Student: The target is a RelE/ParE family toxin from a Bacteroidota type II toxin-antitoxin system: MKREVVITPLAFYEIENLFEFLVLKWNHKVKTKFSNKLNDIINLIADDPEMFPVSNKSRRIRKCVISKQSILFYKFNDKHIVILSLFDTRQDPNKINKIK

The starting nanobody is: QVQLVESGGGLVQTGDSLRLSCAASGRTSSIGSLGWFRQAPGKERELVAAIIRLVGTTYYADFAKGRFTISRDNAKNMLYLRMSSLKPEDTAVYYCAASTENRLRRNPEDYDYWGQGTQVTVSS

A model of the two together, with the target as the first chain:
């Protein structure tokens, strides 16, 4: 049975802010392209949650580079894929330490 | 606080396509996920497909894979179900449902708001 996808409040906030930024700076087409890529990656994770490398901050947290500017952090168990954060790589690297 | 109204049902022939629509109103910003369910006579309500509103991640029941497509238009507060290659066993009342959680919810008990349903009848 396929694991249930869960988006944390932090990840939700970060995704919503990025989508608003993409529309403002570019257009809806750019946002839609990114949203489709994010969705495809979430589906890949749900099918094979071990396919992306562990984070250097925790062996239970994994990361997937979405773009030059975005890294998706997640964890999983037998029942859930938990999307922890969509991290903007232009942010202060110290903010990565807050991802749990 | 969230109202859901389905439309687009009707009588169709085996092999036809049909698109269901669901209009959401009220506190629609509180919707985290949406789903289509169906209930055939004498059967329990079952999930057809679900979608996380923000990111568009979807889940399909096995019988729906390859034939049905869930989608949403967040600007218009609309949820859609495009059904193709319809069969008599797809005959049911189809329900739109919404949850406030940002999760793919599969069970009817996990949904907070429901529409009144729209009938789909597929003849031989």
């Amino acid at each position: 049975m396929k694991r249930e996808v869960v988006i944390t409040p932090l990840a939700f906030y970060e995704i919503e802010n990025l989508f608003e930024f993409l529309v403002l700076k570019w257009n809806h087409k750019v946002k839609t392209k990114f949203s489709n890529k994010l969705n495809d990656i979430i589906n890949l994770i749900a099918d094979d949650p071990e396919m992306f490398p562990v984070s250097n901050k925790s062996r239970r947290i994994r990361k997937c580079v979405i773009s030059k500017q975005s890294i998706l952090f997640y964890k999983f168990n037998d029942k859930h894929i938990v999307i922890l954060s969509l991290f903007d790589t232009r942010q202060d690297p110290n903010k990565i330490n807050k991802i749990k | 606080q969230v109202q859901l109204v389905e439309s687009g049902g009707g009588l169709v022939q085996t092999g036809d396509s049909l698109r269901l629509s669901c209009a959401a109103s009220g506190r629609t910003s509180s919707i985290g996920s949406l789903g289509w369910f169906r209930q055939a006579p004498g059967k329990e309500r079952e999930l057809v497909a679900a979608i996380i509103r923000l990111v568009g991640t979807t889940y399909y029941a096995d019988f729906a894979k390859g034939r049905f497509t869930i989608s949403r238009d967040n600007a218009k507060n609309m949820l859609y179900l495009r059904m193709s290659s319809l069969k008599p066993e797809d005959t049911a009342v189809y329900y739109c449902a919404a949850s406030t959680e940002n999760r793919l919810r599969r069970n009817p008990e996990d949904y907070d708001y429901w529409g009144q349903g729209t009938q789909v009848t597929v003849s031989s």

Where do they meet?

Tutor: With each chain numbered sequentially, binder CDR3 residues N102 and L104 pair backbones with the target strand at I7 and V5, while binder R103 and R105 form salt bridges with target E4. CDR2 covers a hydrophobic patch of target V5, I7, F12, I15 and F19, and hydrogen-bonds to target N39. All structures and binding effects here are computed, not measured.

Student: What does T57I+L104I do in the binder?

Tutor: Predicted binding is weaker. Isoleucine lacks the hydroxyl T57 offers target N39, and branches closer to the backbone than L104 beside target V5. Either could matter, but the mutant's placement is uncertain.

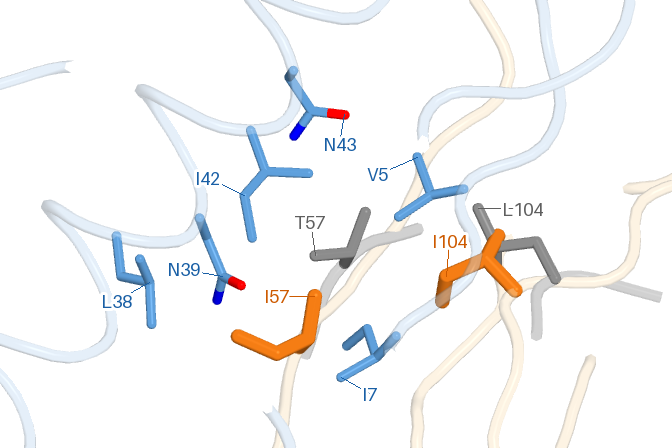
T57I+L104I near target V5, I7, L38, N39, I42 and N43, with old side chains gray, new ones orange and target residues blue. The close-ups each come from a single predicted structure, whose polar contacts are dashed; some don't hold up in repeat predictions, and the text doesn't count them.

Student: And G32R+T58N?

Tutor: Predicted binding is stronger, making this the working design. In CDR1, G32 has no lasting contact, whereas R32 rests against target F12. Binder position 58 only grazes the target either way, so arginine may contribute more, though this pair cannot establish that.

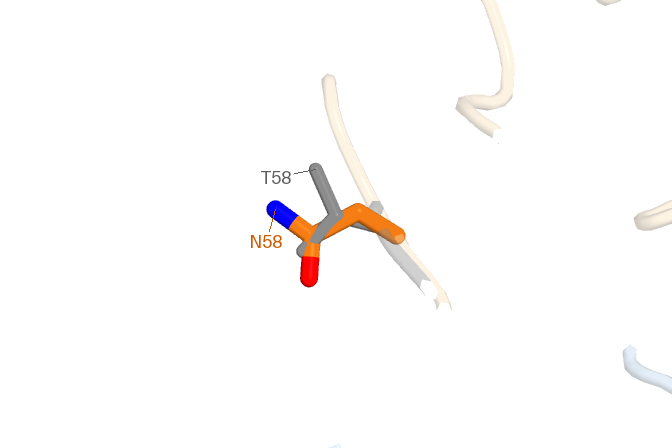
T58N, with no target residue close enough to draw.

Student: What about L104Y?

Tutor: It weakens predicted binding. Leucine lies against target V5, where a bulky ring may disturb the backbone pairing, but no reliable structure shows this.

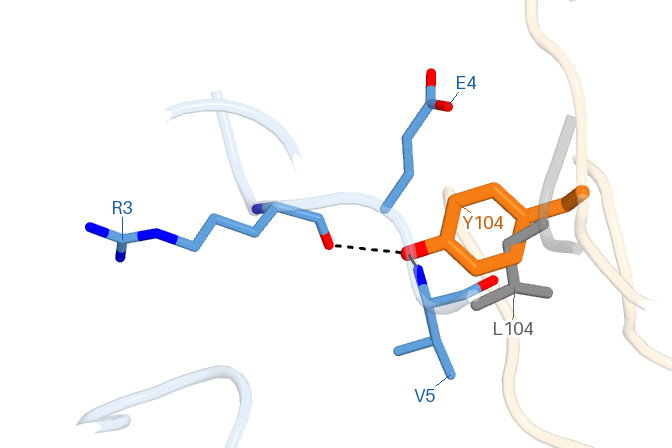
L104Y beside target R3, E4 and V5.

Student: How does I52M+L104R fare?

Tutor: Predicted binding is far weaker. Both original side chains touch target V5, and I52 also meets target I7. Flexible or charged replacements may fit this nonpolar surface poorly; their contacts are unresolved.

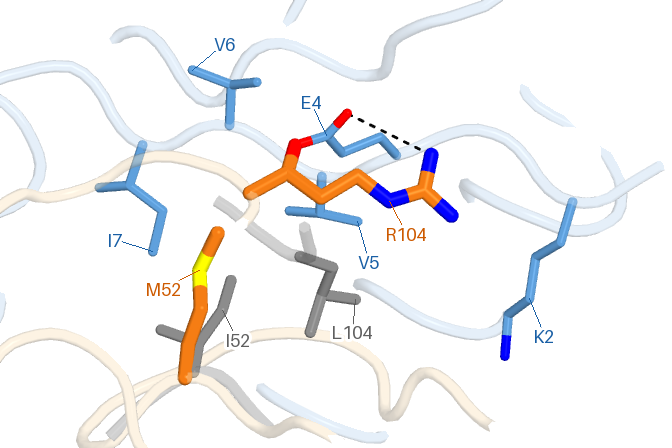
I52M+L104R near target K2, E4, V5, V6 and I7.

Student: And Y59E+L104Y?

Tutor: Much weaker binding is predicted, with no dependable pose. The mutant removes the ring lying against target K2 and repeats L104Y, already unfavorable alone.

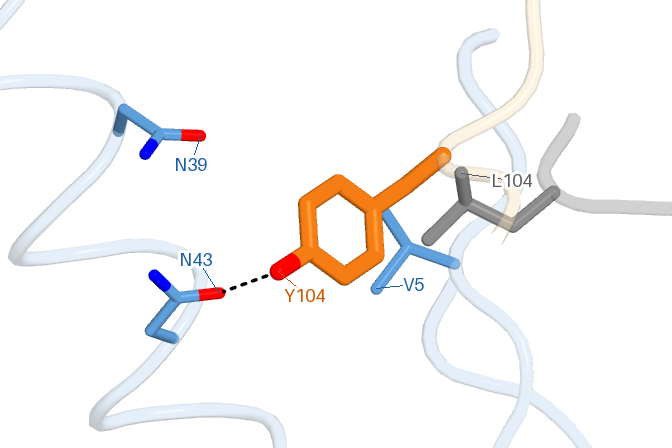
L104Y with target V5, N39 and N43.

Student: What happens with V55Q+N102M?

Tutor: Predicted binding weakens sharply. Binder V55 touches target I7 and I15, which may suit polar glutamine poorly, and N102 sits against target I7 and F12. The mutant cannot be placed reliably, and neither replacement is isolated.

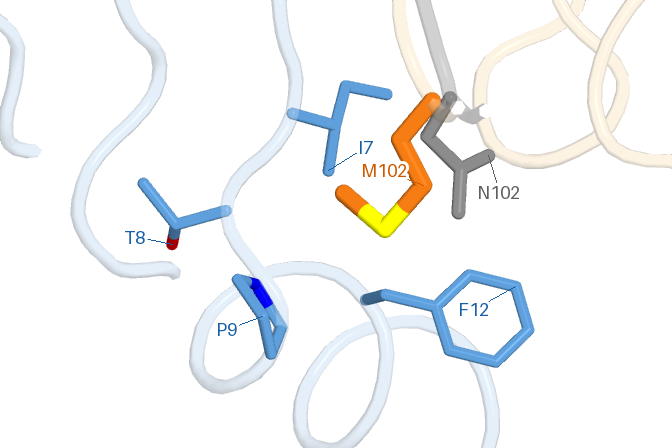
N102M laid onto the earlier design's pose, near target I7, T8, P9 and F12.

Student: What about G56D?

Tutor: The prediction is far weaker binding. Glycine just brushes target N39. Aspartate's charge or bulk may be hard to accommodate there, although its position is uncertain.

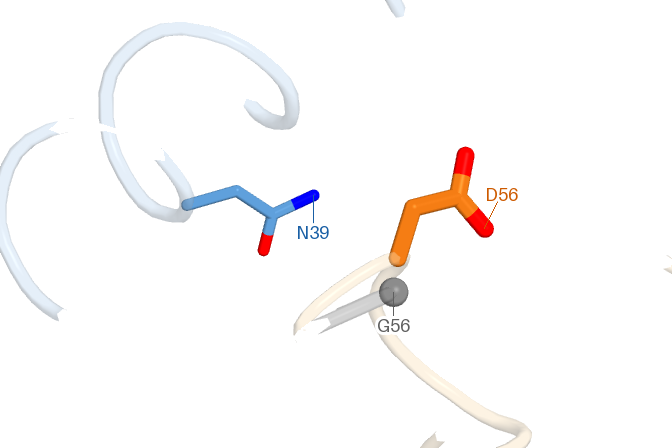
G56D beside target N39.

Student: What does I52F+L104R do?

Tutor: Predicted binding is again much weaker. Both replacements alter side chains lying against target V5, and the new contacts are unknown. Arginine's charge may suit that surface poorly, but the pair cannot separate its effect from phenylalanine's.

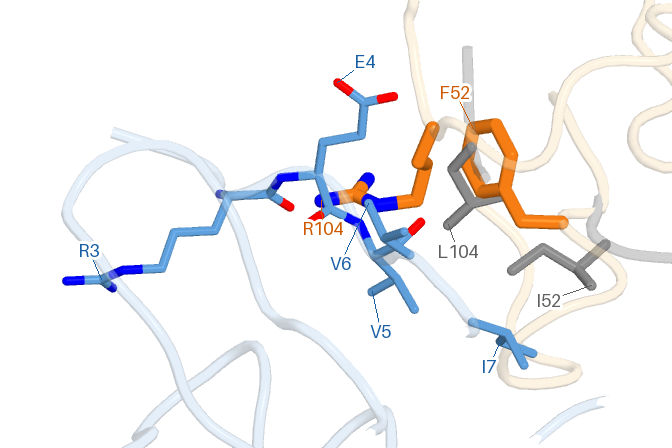
I52F+L104R laid onto the earlier design's pose, near target R3, E4, V5, V6 and I7.

Student: And N102S?

Tutor: Predicted binding strengthens, and S102 joins the working design. Serine keeps the backbone hydrogen bond with target I7 but loses asparagine's packing against target I7 and F12, so the contacts do not explain the gain.

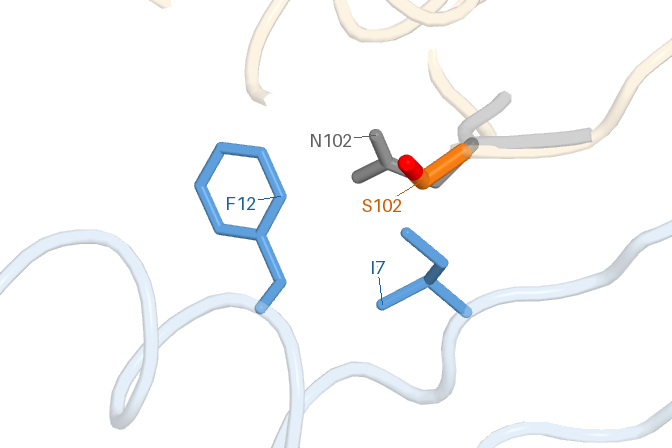
N102S beside target I7 and F12.

Student: How about R103Y+R106D?

Tutor: This mutant has far weaker predicted binding. Binder R103 makes a salt bridge with target E4, lies against target V6 and hydrogen-bonds to target H80, while R106 bonds to the target backbone at K2. The new arrangement is unclear, but losing two positive charges and adding a negative one probably suits acidic E4 badly.

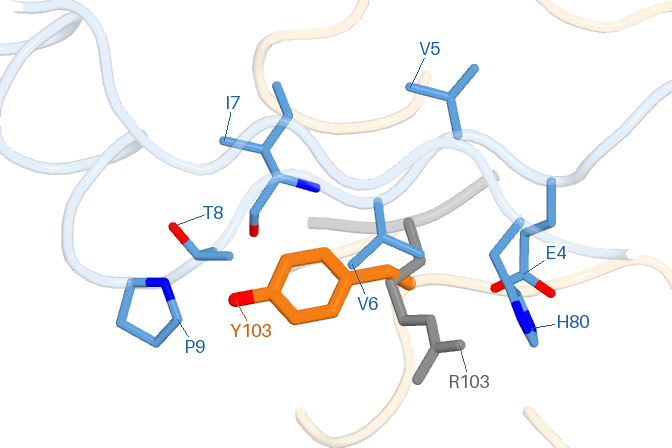
R103Y laid onto the earlier design's pose, near target E4, V6 and H80.

Student: What follows from S102G?

Tutor: Predicted binding is weaker. The backbone bond to target I7 survives, and binder R53 even gains a salt bridge with target E16, so the contacts give no explanation. Glycine may leave the loop too flexible.

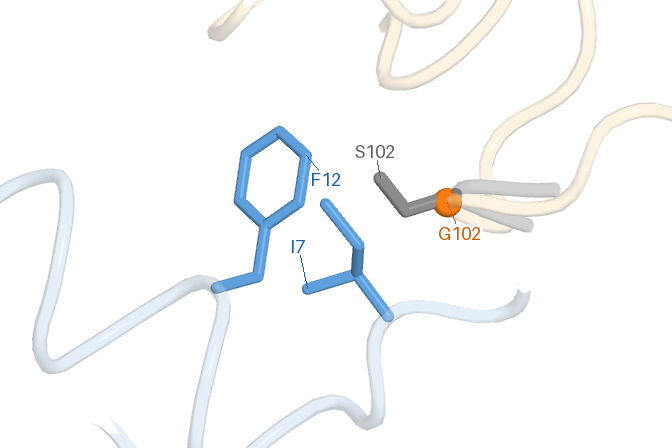
S102G beside target I7 and F12.

Student: And I52F+G56S?

Tutor: Predicted binding is far stronger, and both replacements enter the working design. F52 covers target V5 and I7 as isoleucine does, but with a larger nonpolar surface. Where glycine only skims target N39, S56 rests against it and hydrogen-bonds through both backbone and side chain.

The surrounding loop adjusts too. Binder R53 gains contact with target F12 and a salt bridge with target E16, V55 trades target I7 and I15 for I42, and T57 loses its backbone bond to target N39. Neither replacement can take sole credit.

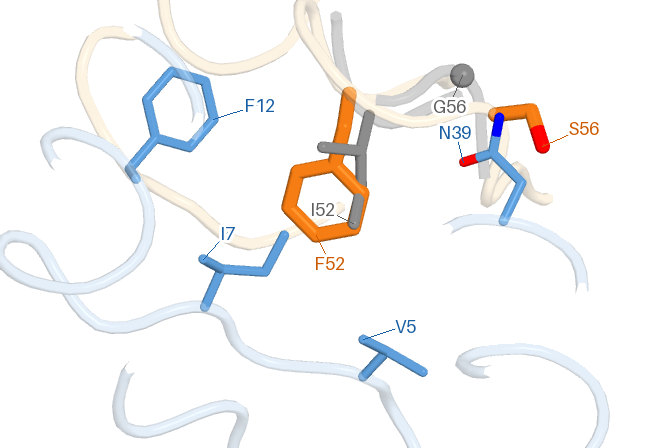
I52F+G56S near target V5, I7, F12 and N39.

Student: What does L104K do?

Tutor: It makes predicted binding much weaker. Leucine now only grazes target E4, and the mutant has no trustworthy placement, so the contacts do not account for the loss. Leucine may help shape CDR3 in a way lysine cannot.

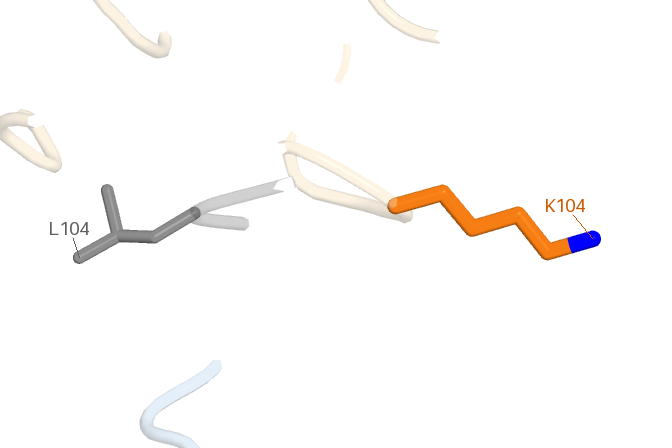
L104K laid onto the earlier design's pose, with no target residue close enough to draw.

Student: How does T57I+S102G fare?

Tutor: Predicted binding is essentially unchanged, so the working design stays. I57 keeps threonine's contact with target V5 and adds target I42. G102 retains the backbone pairing with target I7 but loses the packing and extra hydrogen bond that serine now provides there. These effects may cancel.

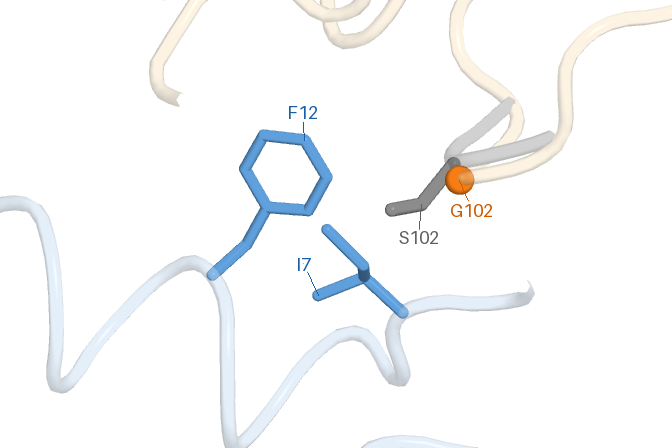
S102G beside target I7 and F12.

Student: What about L54Y?

Tutor: Far weaker binding is predicted. Leucine nestles among target F12, I15, E16 and F19, whereas tyrosine misses I15. Binder R53 also loses its contacts with target F12 and E16, and S102 its packing against target I7. The larger, more polar ring may fit this helix poorly and displace its neighbors.

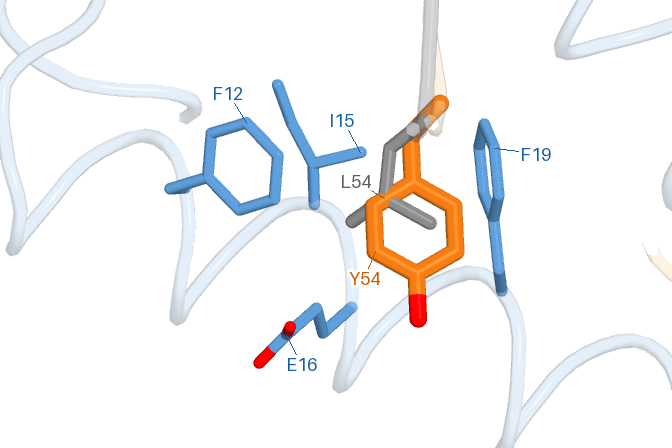
L54Y near target F12, I15, E16 and F19.

Student: And R32G?

Tutor: Predicted binding weakens. Arginine lies against target P9 and F12, while glycine scarcely reaches F12, and binder L54 loses target F19. This reversal isolates position 32, supporting a contribution from arginine in the earlier pair.

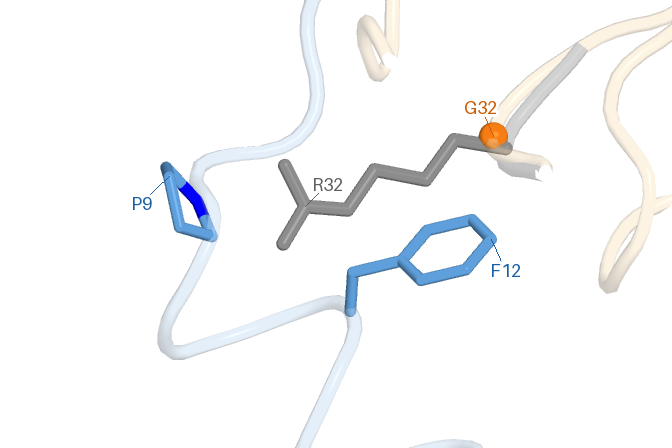
R32G beside target P9 and F12.

Student: What happens with R32V?

Tutor: Here too, predicted binding is weaker. Valine keeps target F12 but misses target P9, and binder S102 loses its packing and side-chain hydrogen bond with target I7. Arginine's reach probably matters.

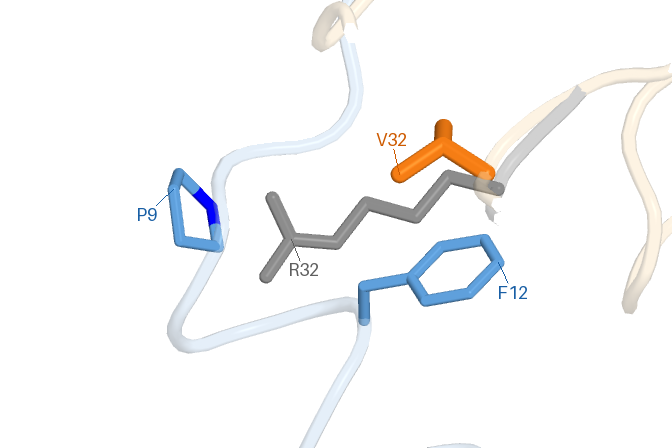
R32V beside target P9 and F12.

Student: Which design comes out best overall?

Tutor: The working design carrying G32R+I52F+G56S+T58N+N102S, which has far stronger predicted binding than the start and a confidently modelled interface: QVQLVESGGGLVQTGDSLRLSCAASGRTSSIRSLGWFRQAPGKERELVAAIFRLVSTNYYADFAKGRFTISRDNAKNMLYLRMSSLKPEDTAVYYCAASTESRLRRNPEDYDYWGQGTQVTVSS

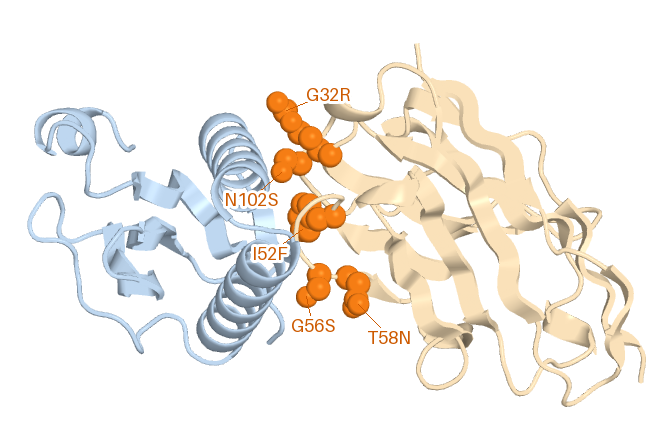
The final complex, with the target pale blue, the binder pale orange and side chains that differ from the start as orange spheres.

Student: What does this target want from a binder?

Tutor: The predictions favor nonpolar CDR2 side chains over the hydrophobic patch: F52 on target V5 and I7, L54 among target F12, I15 and F19, and V55 on target I42. They also favor long R32 across target P9 and F12, and small hydroxyl-bearing residues for hydrogen bonds, with S102 at target I7 and S56, assessed only alongside F52, at target N39. Binder R53 and R103 supply positive charges for target E16 and E4.

They favor keeping binder L104, since every mutant replacing it has weaker predicted binding. They disfavor tyrosine at binder position 54, aspartate at 56, short side chains at 32, glycine alone at 102, and trading R103 and R106 together for tyrosine and aspartate.